Side-chain swaps in a minibinder against a bacterial DUF427 domain-containing protein

The target is a bacterial DUF427 domain-containing protein, with this sequence: MAHPEIKEPSAGHPITIEPTKGRVQVRVNGELVADTTAALGLREATLPAVQYIPIADVIQDRLTRTDTSTYCPFKGNASYYSVTTSAGDTVDDVIWTYEQPYPAVEKIAGHVAFYPDKADISVSDQ

The starting design is a 64-residue minibinder: SLEEKLKEKFAKYRYGEALFKRFQKIKNNIEYLEDFIDFLKSDPYYENLDEPIEVAEEILKEMQ

This is the structural model for those sequences.
Amino acid sequence: MAHPEIKEPSAGHPITIEPTKGRVQVRVNGELVADTTAALGLREATLPAVQYIPIADVIQDRLTRTDTSTYCPFKGNASYYSVTTSAGDTVDDVIWTYEQPYPAVEKIAGHVAFYPDKADISVSDQ
Amino acid sequence: SLEEKLKEKFAKYRYGEALFKRFQKIKNNIEYLEDFIDFLKSDPYYENLDEPIEVAEEILKEMQ
């Protein structure tokens, strides 16, 4: 059985995690499903920050954990959630999370991220 | 060239310009290019990048 490759952030793939200044709101099909002032911005190299939102700031009764799983050698195994809106529409696997992130990114434990092609993510100064 | 092809493939994606600029910074280091390709294959944020990944793998193969 092959072990998963584990990689540490380095000059070739730097990772930083910093608190997001401002308010992060996420809408799925127009419905507000997350609202926080405690998001973390995760940057890989020179790429744009990905917002990681405390799961407690997401509407819990609309989430369904799915069987989808992916693996990142820098961050670990990602689990996924679908969101069902109050209108009954389900957006599949719109959320990923690292339930047991690798030590280099341990700060994102307890946080979730949304796909920008499936959700509307806004960051405002509030 | 393969690099021009890669640029065109990235251009179809959200943040494709940023991804290509990152490639340009690391393209001459085989280990860094391998890490970049692994990141593109595995990071959930950058899904559906099969075409640019295929071109990047071809570039890596030519370096080896």

All structures and changes in binding described here are computational predictions, not experimental observations.

Round 1 swaps Y to M at position 45 of the binder, where a loop tyrosine rests against target V50, W96 and P116. The design ranks far higher and becomes the template, the running best on which further swaps are made. Methionine keeps the same partners, although binder P44 no longer lies against target Y115. A flexible, nonpolar chain probably fits this hydrophobic patch better than a rigid ring with a hydroxyl.

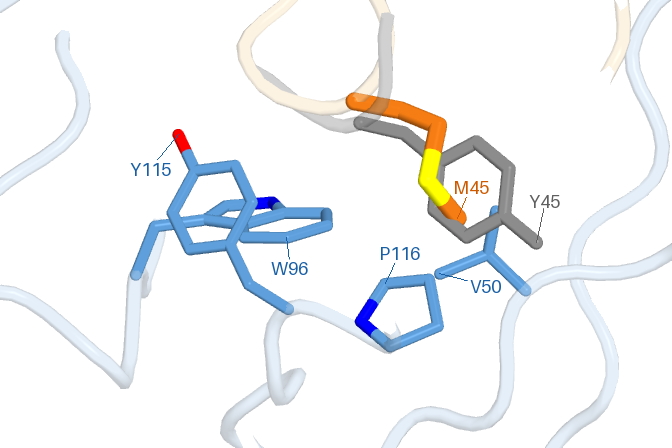
Y to M at position 45, with the old side chain gray, the new one orange, and target V50, W96, Y115 and P116 blue. These views use one predicted model apiece and draw its polar contacts as dashes; the text follows the consensus of the predictions, so the two can differ.

Round 2 changes F to M at position 39, in the binder's third helix, where the ring meets target H13, E44 and L47. The ranking is about level, so the template stays. Methionine reaches the same residues, suggesting that a long nonpolar chain can stand in for the ring.

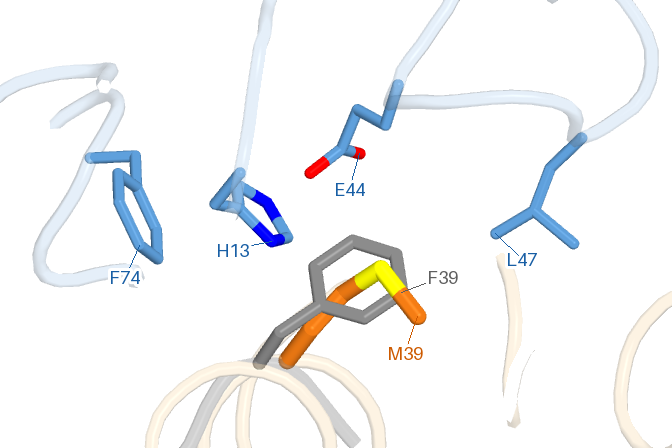
F to M at position 39, beside target H13, E44, L47 and F74.

In round 3, the swap is Y to F at position 46, a loop residue lying against target L47. This variant ranks lower. Phenylalanine still touches L47, but binder M45 loses target P116, among other shifts. Removing the hydroxyl may alter how the loop sits.

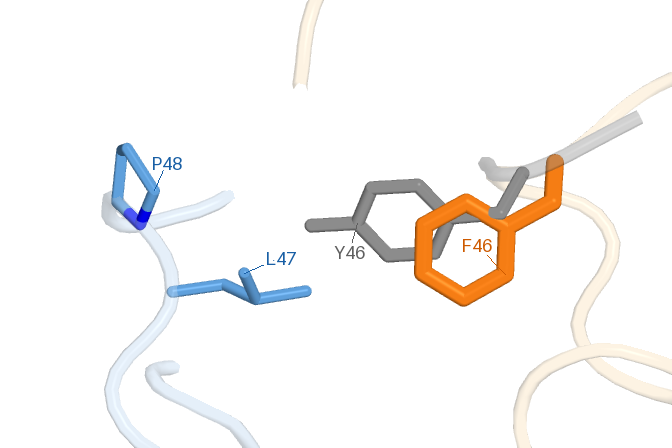
Y to F at position 46, near target L47 and P48.

Round 4 tries M to V at position 45, where methionine spans target V50, W96 and P116. The result ranks far lower. Valine retains only V50, and its short, branched chain likely cannot reach across the patch.

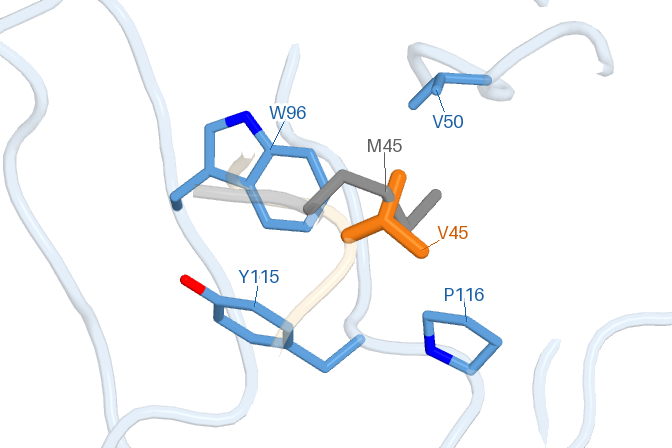
M to V at position 45, with target V50, W96, Y115 and P116.

Round 5 swaps F to I at position 39, replacing the ring that touches target H13, E44 and L47. It ranks lower than the template. Isoleucine keeps H13 and picks up target F74 but loses E44 and L47, plausibly because it has less reach than phenylalanine or methionine.

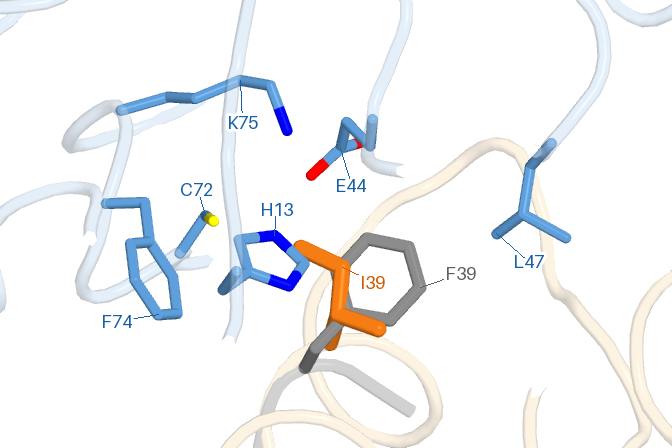
F to I at position 39, among target H13, E44, L47 and F74.

Round 6 changes Y to V at position 15, a loop site next to target P48. The ranking hardly moves, and tyrosine is retained. Valine also touches P48, so the ring appears dispensable. The salt bridge from binder R14 to target D117 disappears without evident cost.

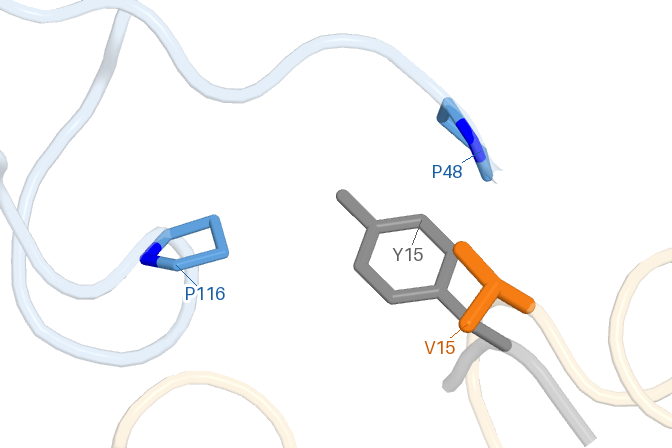
Y to V at position 15, near target P48 and P116.

Round 7 swaps P to M at position 44. This loop proline sits against target W96 and Y98, and its backbone hydrogen-bonds to target Y115. The design ranks far lower. Its placement on the target cannot be predicted reliably, so there are no new contacts to interpret. One possibility is that proline's rigidity holds the loop in shape.

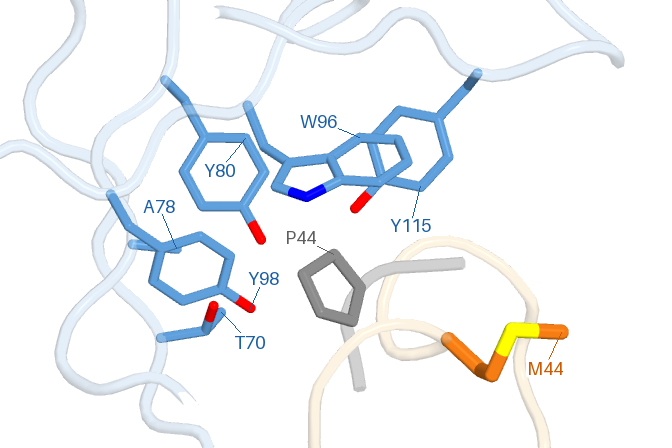
P to M at position 44, with target Y80, W96, Y98 and Y115.

In round 8, R to F at position 14 replaces a loop arginine that touches target P116, hydrogen-bonds to its backbone and forms a salt bridge with target D117. The variant ranks lower. Phenylalanine stays against P116 but can make neither polar interaction. Since round 6 tolerates losing the salt bridge, the cost may lie in the hydrogen bond, or in binder D35 also parting from target F74.

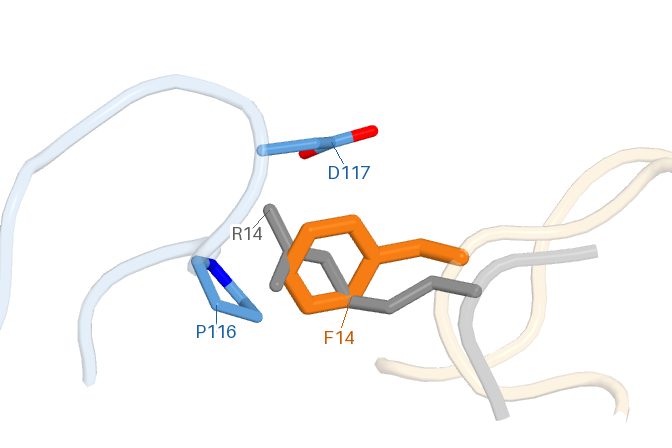
R to F at position 14, beside target P116 and D117.

Round 9 tries M to E at position 45, where methionine contacts target V50, W96 and P116. This ranks far lower than the template. Glutamate reaches V50 and W96 but not P116. It is close to methionine in length, so the likely penalty is placing a charge against a nonpolar surface.

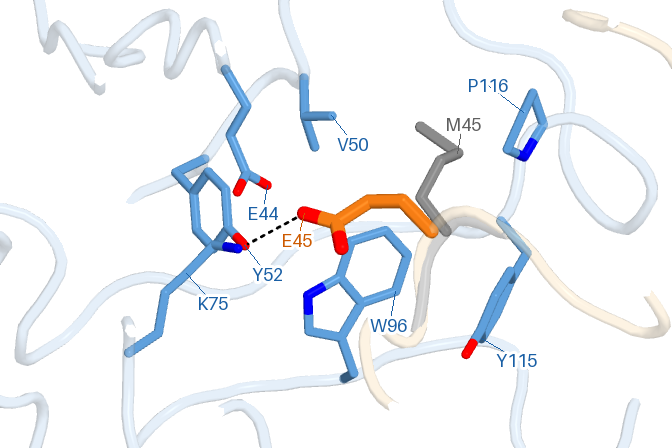
M to E at position 45, among target V50, W96, Y115 and P116.

Round 10 swaps R to D at position 22, in the second helix, where arginine touches target A45 and hydrogen-bonds to the backbone of target G12. The design ranks about the same and is not carried forward. Aspartate keeps A45 and exchanges the G12 bond for bonds to the backbone and side chain of target T46. With contacts also shifting elsewhere, gains and losses may cancel.

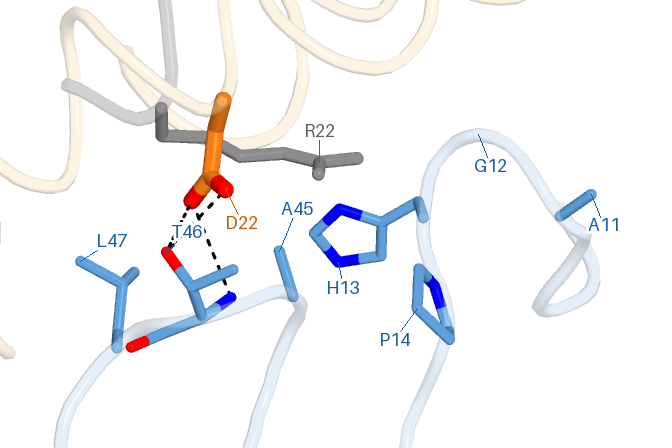
R to D at position 22, near target G12, A45 and T46.

Round 11 changes L to H at position 19, a second-helix leucine resting on target L47. The result ranks lower. Histidine still meets L47, but binder R14 loses its packing against target P116 and its salt bridge to D117. A polar ring is probably a poorer partner for the target's leucine, and it may disturb the nearby loop.

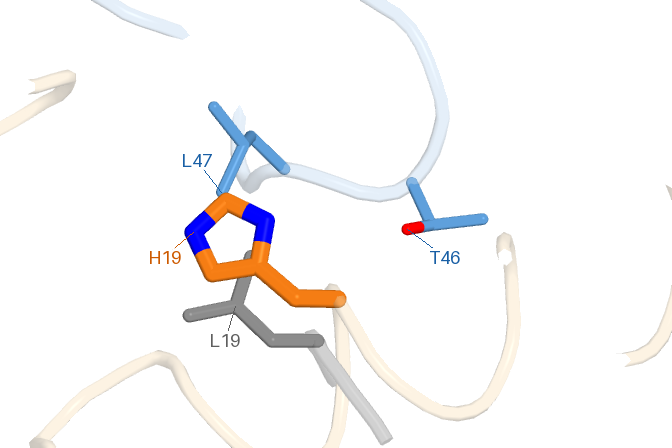
L to H at position 19, beside target T46 and L47.

Round 12 swaps R to Q at position 22, replacing the arginine that touches target A45 and bonds to the G12 backbone. This design ranks higher and becomes the template. Glutamine keeps both interactions and adds hydrogen bonds to the backbone and side chain of target T46, while binder I26 settles against G12. An amide both donates and accepts hydrogen bonds, which may let it combine what arginine and aspartate offer separately.

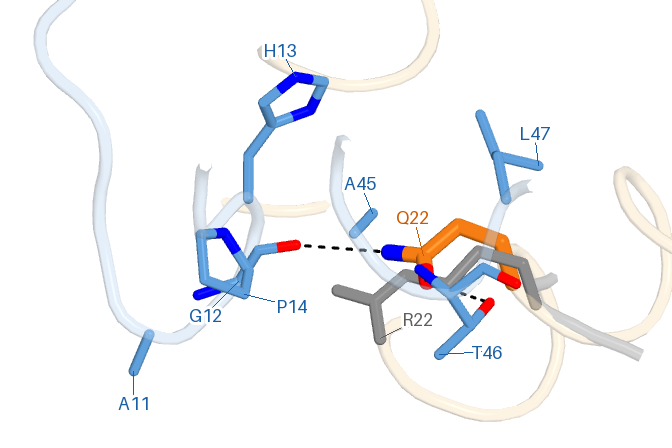
R to Q at position 22, near target G12, A45 and T46.

In round 13, the swap is S to G at position 42, at the end of the third helix, where serine only grazes target T70, Y71, C72 and P73. The variant ranks higher and is the new template. Glycine itself makes little contact, but binder P44 regains target Y98 and binder E47 gains a hydrogen bond to target Y115. The benefit is probably indirect, with a small, flexible residue letting the following loop sit better.

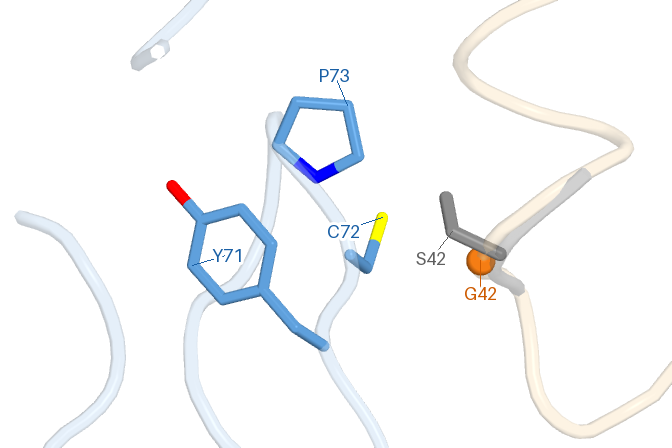
S to G at position 42, with target Y71, C72 and P73.

Round 14 tries P to Y at position 44, where proline lies against target W96 and Y98 and bonds through its backbone to Y115. It ranks lower. Tyrosine keeps the backbone bond, touches target C72 and hydrogen-bonds to target E44, but leaves W96 and Y98. Binder Q22 also loses its bonds to target T46. The new contacts apparently do not make up for proline's compact fit.

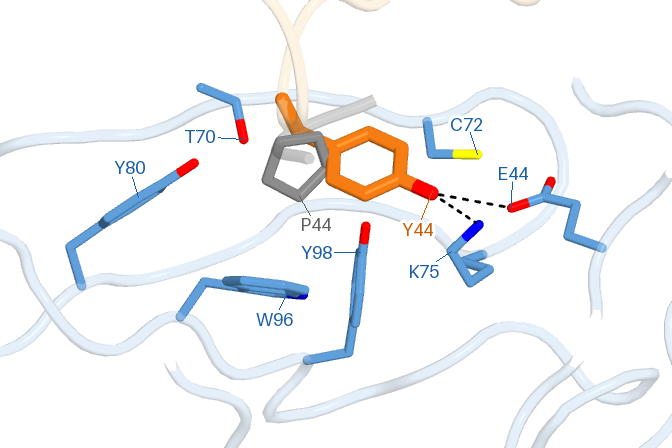
P to Y at position 44, among target E44, C72, W96 and Y98.

Round 15 changes D to E at position 35, a third-helix aspartate that touches target K7 and F74 and forms a salt bridge with K7. The design ranks lower. Glutamate touches both residues but loses the salt bridge, so the extra methylene likely carries the charge out of position.

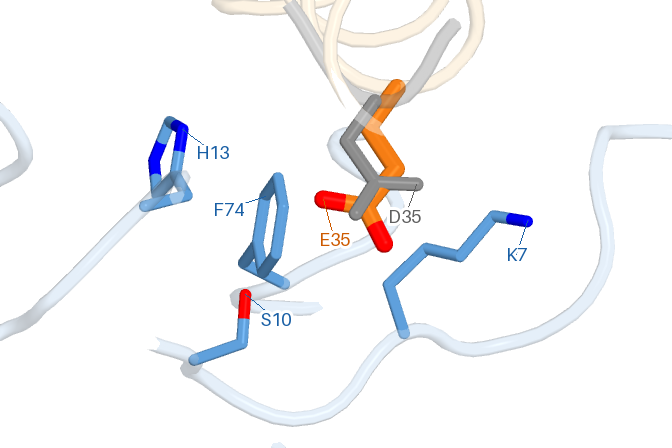
D to E at position 35, beside target K7 and F74.

Round 16 applies F to I at position 39 to the current template, in which the ring contacts target H13, E44, L47 and F74. Here the swap ranks far lower. As in round 5, isoleucine reaches only H13 and F74. The larger penalty hints that this template depends more on the ring, though the contacts do not show why.

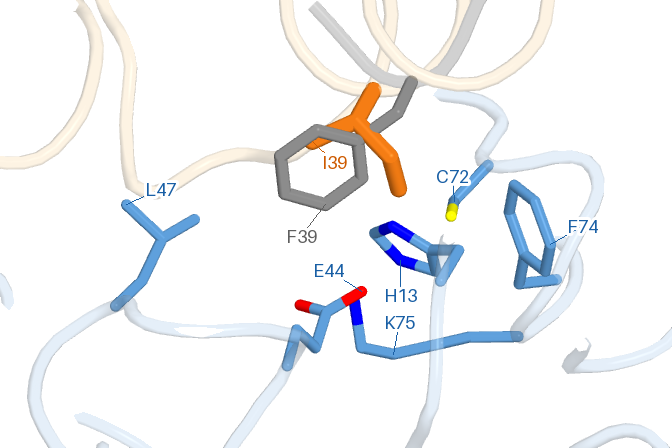
F to I at position 39, with target H13, E44, L47 and F74.

Round 17 swaps F to S at position 39, removing the same ring from target H13, E44, L47 and F74. The result ranks far lower. Serine touches only F74, and hydrogen bonds are lost from binder Q22 to the target T46 backbone and from binder E47 to target Y115. A small polar residue probably leaves this site underfilled.

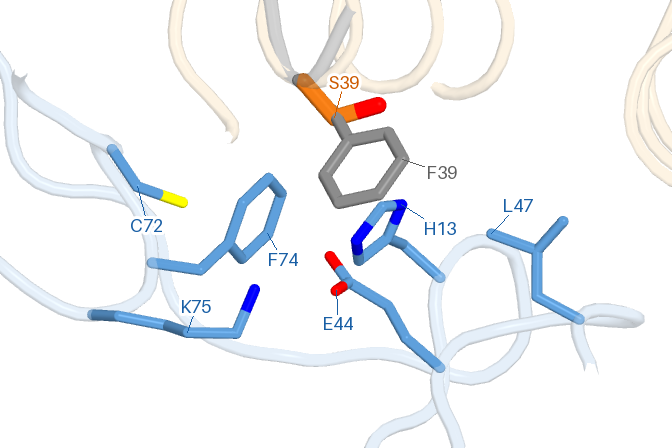
F to S at position 39, among target H13, E44, L47 and F74.

The best design is the template from round 13, which carries Y to M at position 45, R to Q at position 22 and S to G at position 42. It ranks far higher than the start, and its interface is predicted with confidence.

Its sequence is: SLEEKLKEKFAKYRYGEALFKQFQKIKNNIEYLEDFIDFLKGDPMYENLDEPIEVAEEILKEMQ

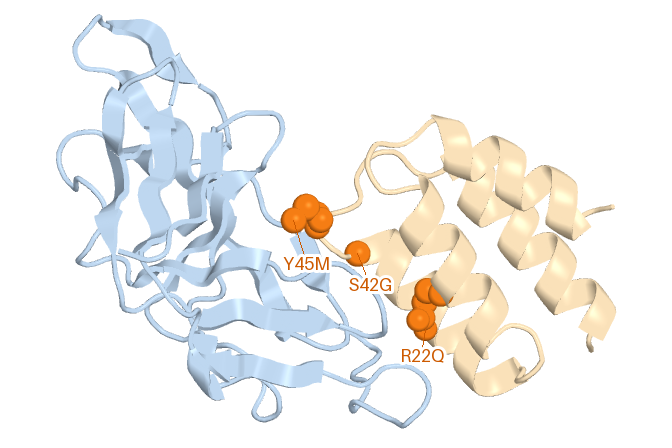
The whole final complex, with the target pale blue, the binder pale orange and the side chains that differ from the start as orange spheres.

Against this target, the predictions favor an interface built on binder positions 39, 44 and 45. Position 45 needs a long, flexible, nonpolar chain across target V50, W96 and P116, and position 44 does best as proline against target W96 and Y98. Position 39 needs the reach of phenylalanine or methionine to cover target H13, E44 and L47. Around this core, the preferred binder residues are glycine at 42, glutamine at 22 to link target G12 and T46, aspartate at 35 to pair with target K7, and leucine at 19 and tyrosine at 46 against target L47. Arginine is preferred to phenylalanine at 14, whereas 15 accepts tyrosine or valine. The swaps to avoid most, for predicted binding, put a short, charged or bulky aromatic residue at 45, a small or beta-branched one at 39, or a large one in place of proline at 44.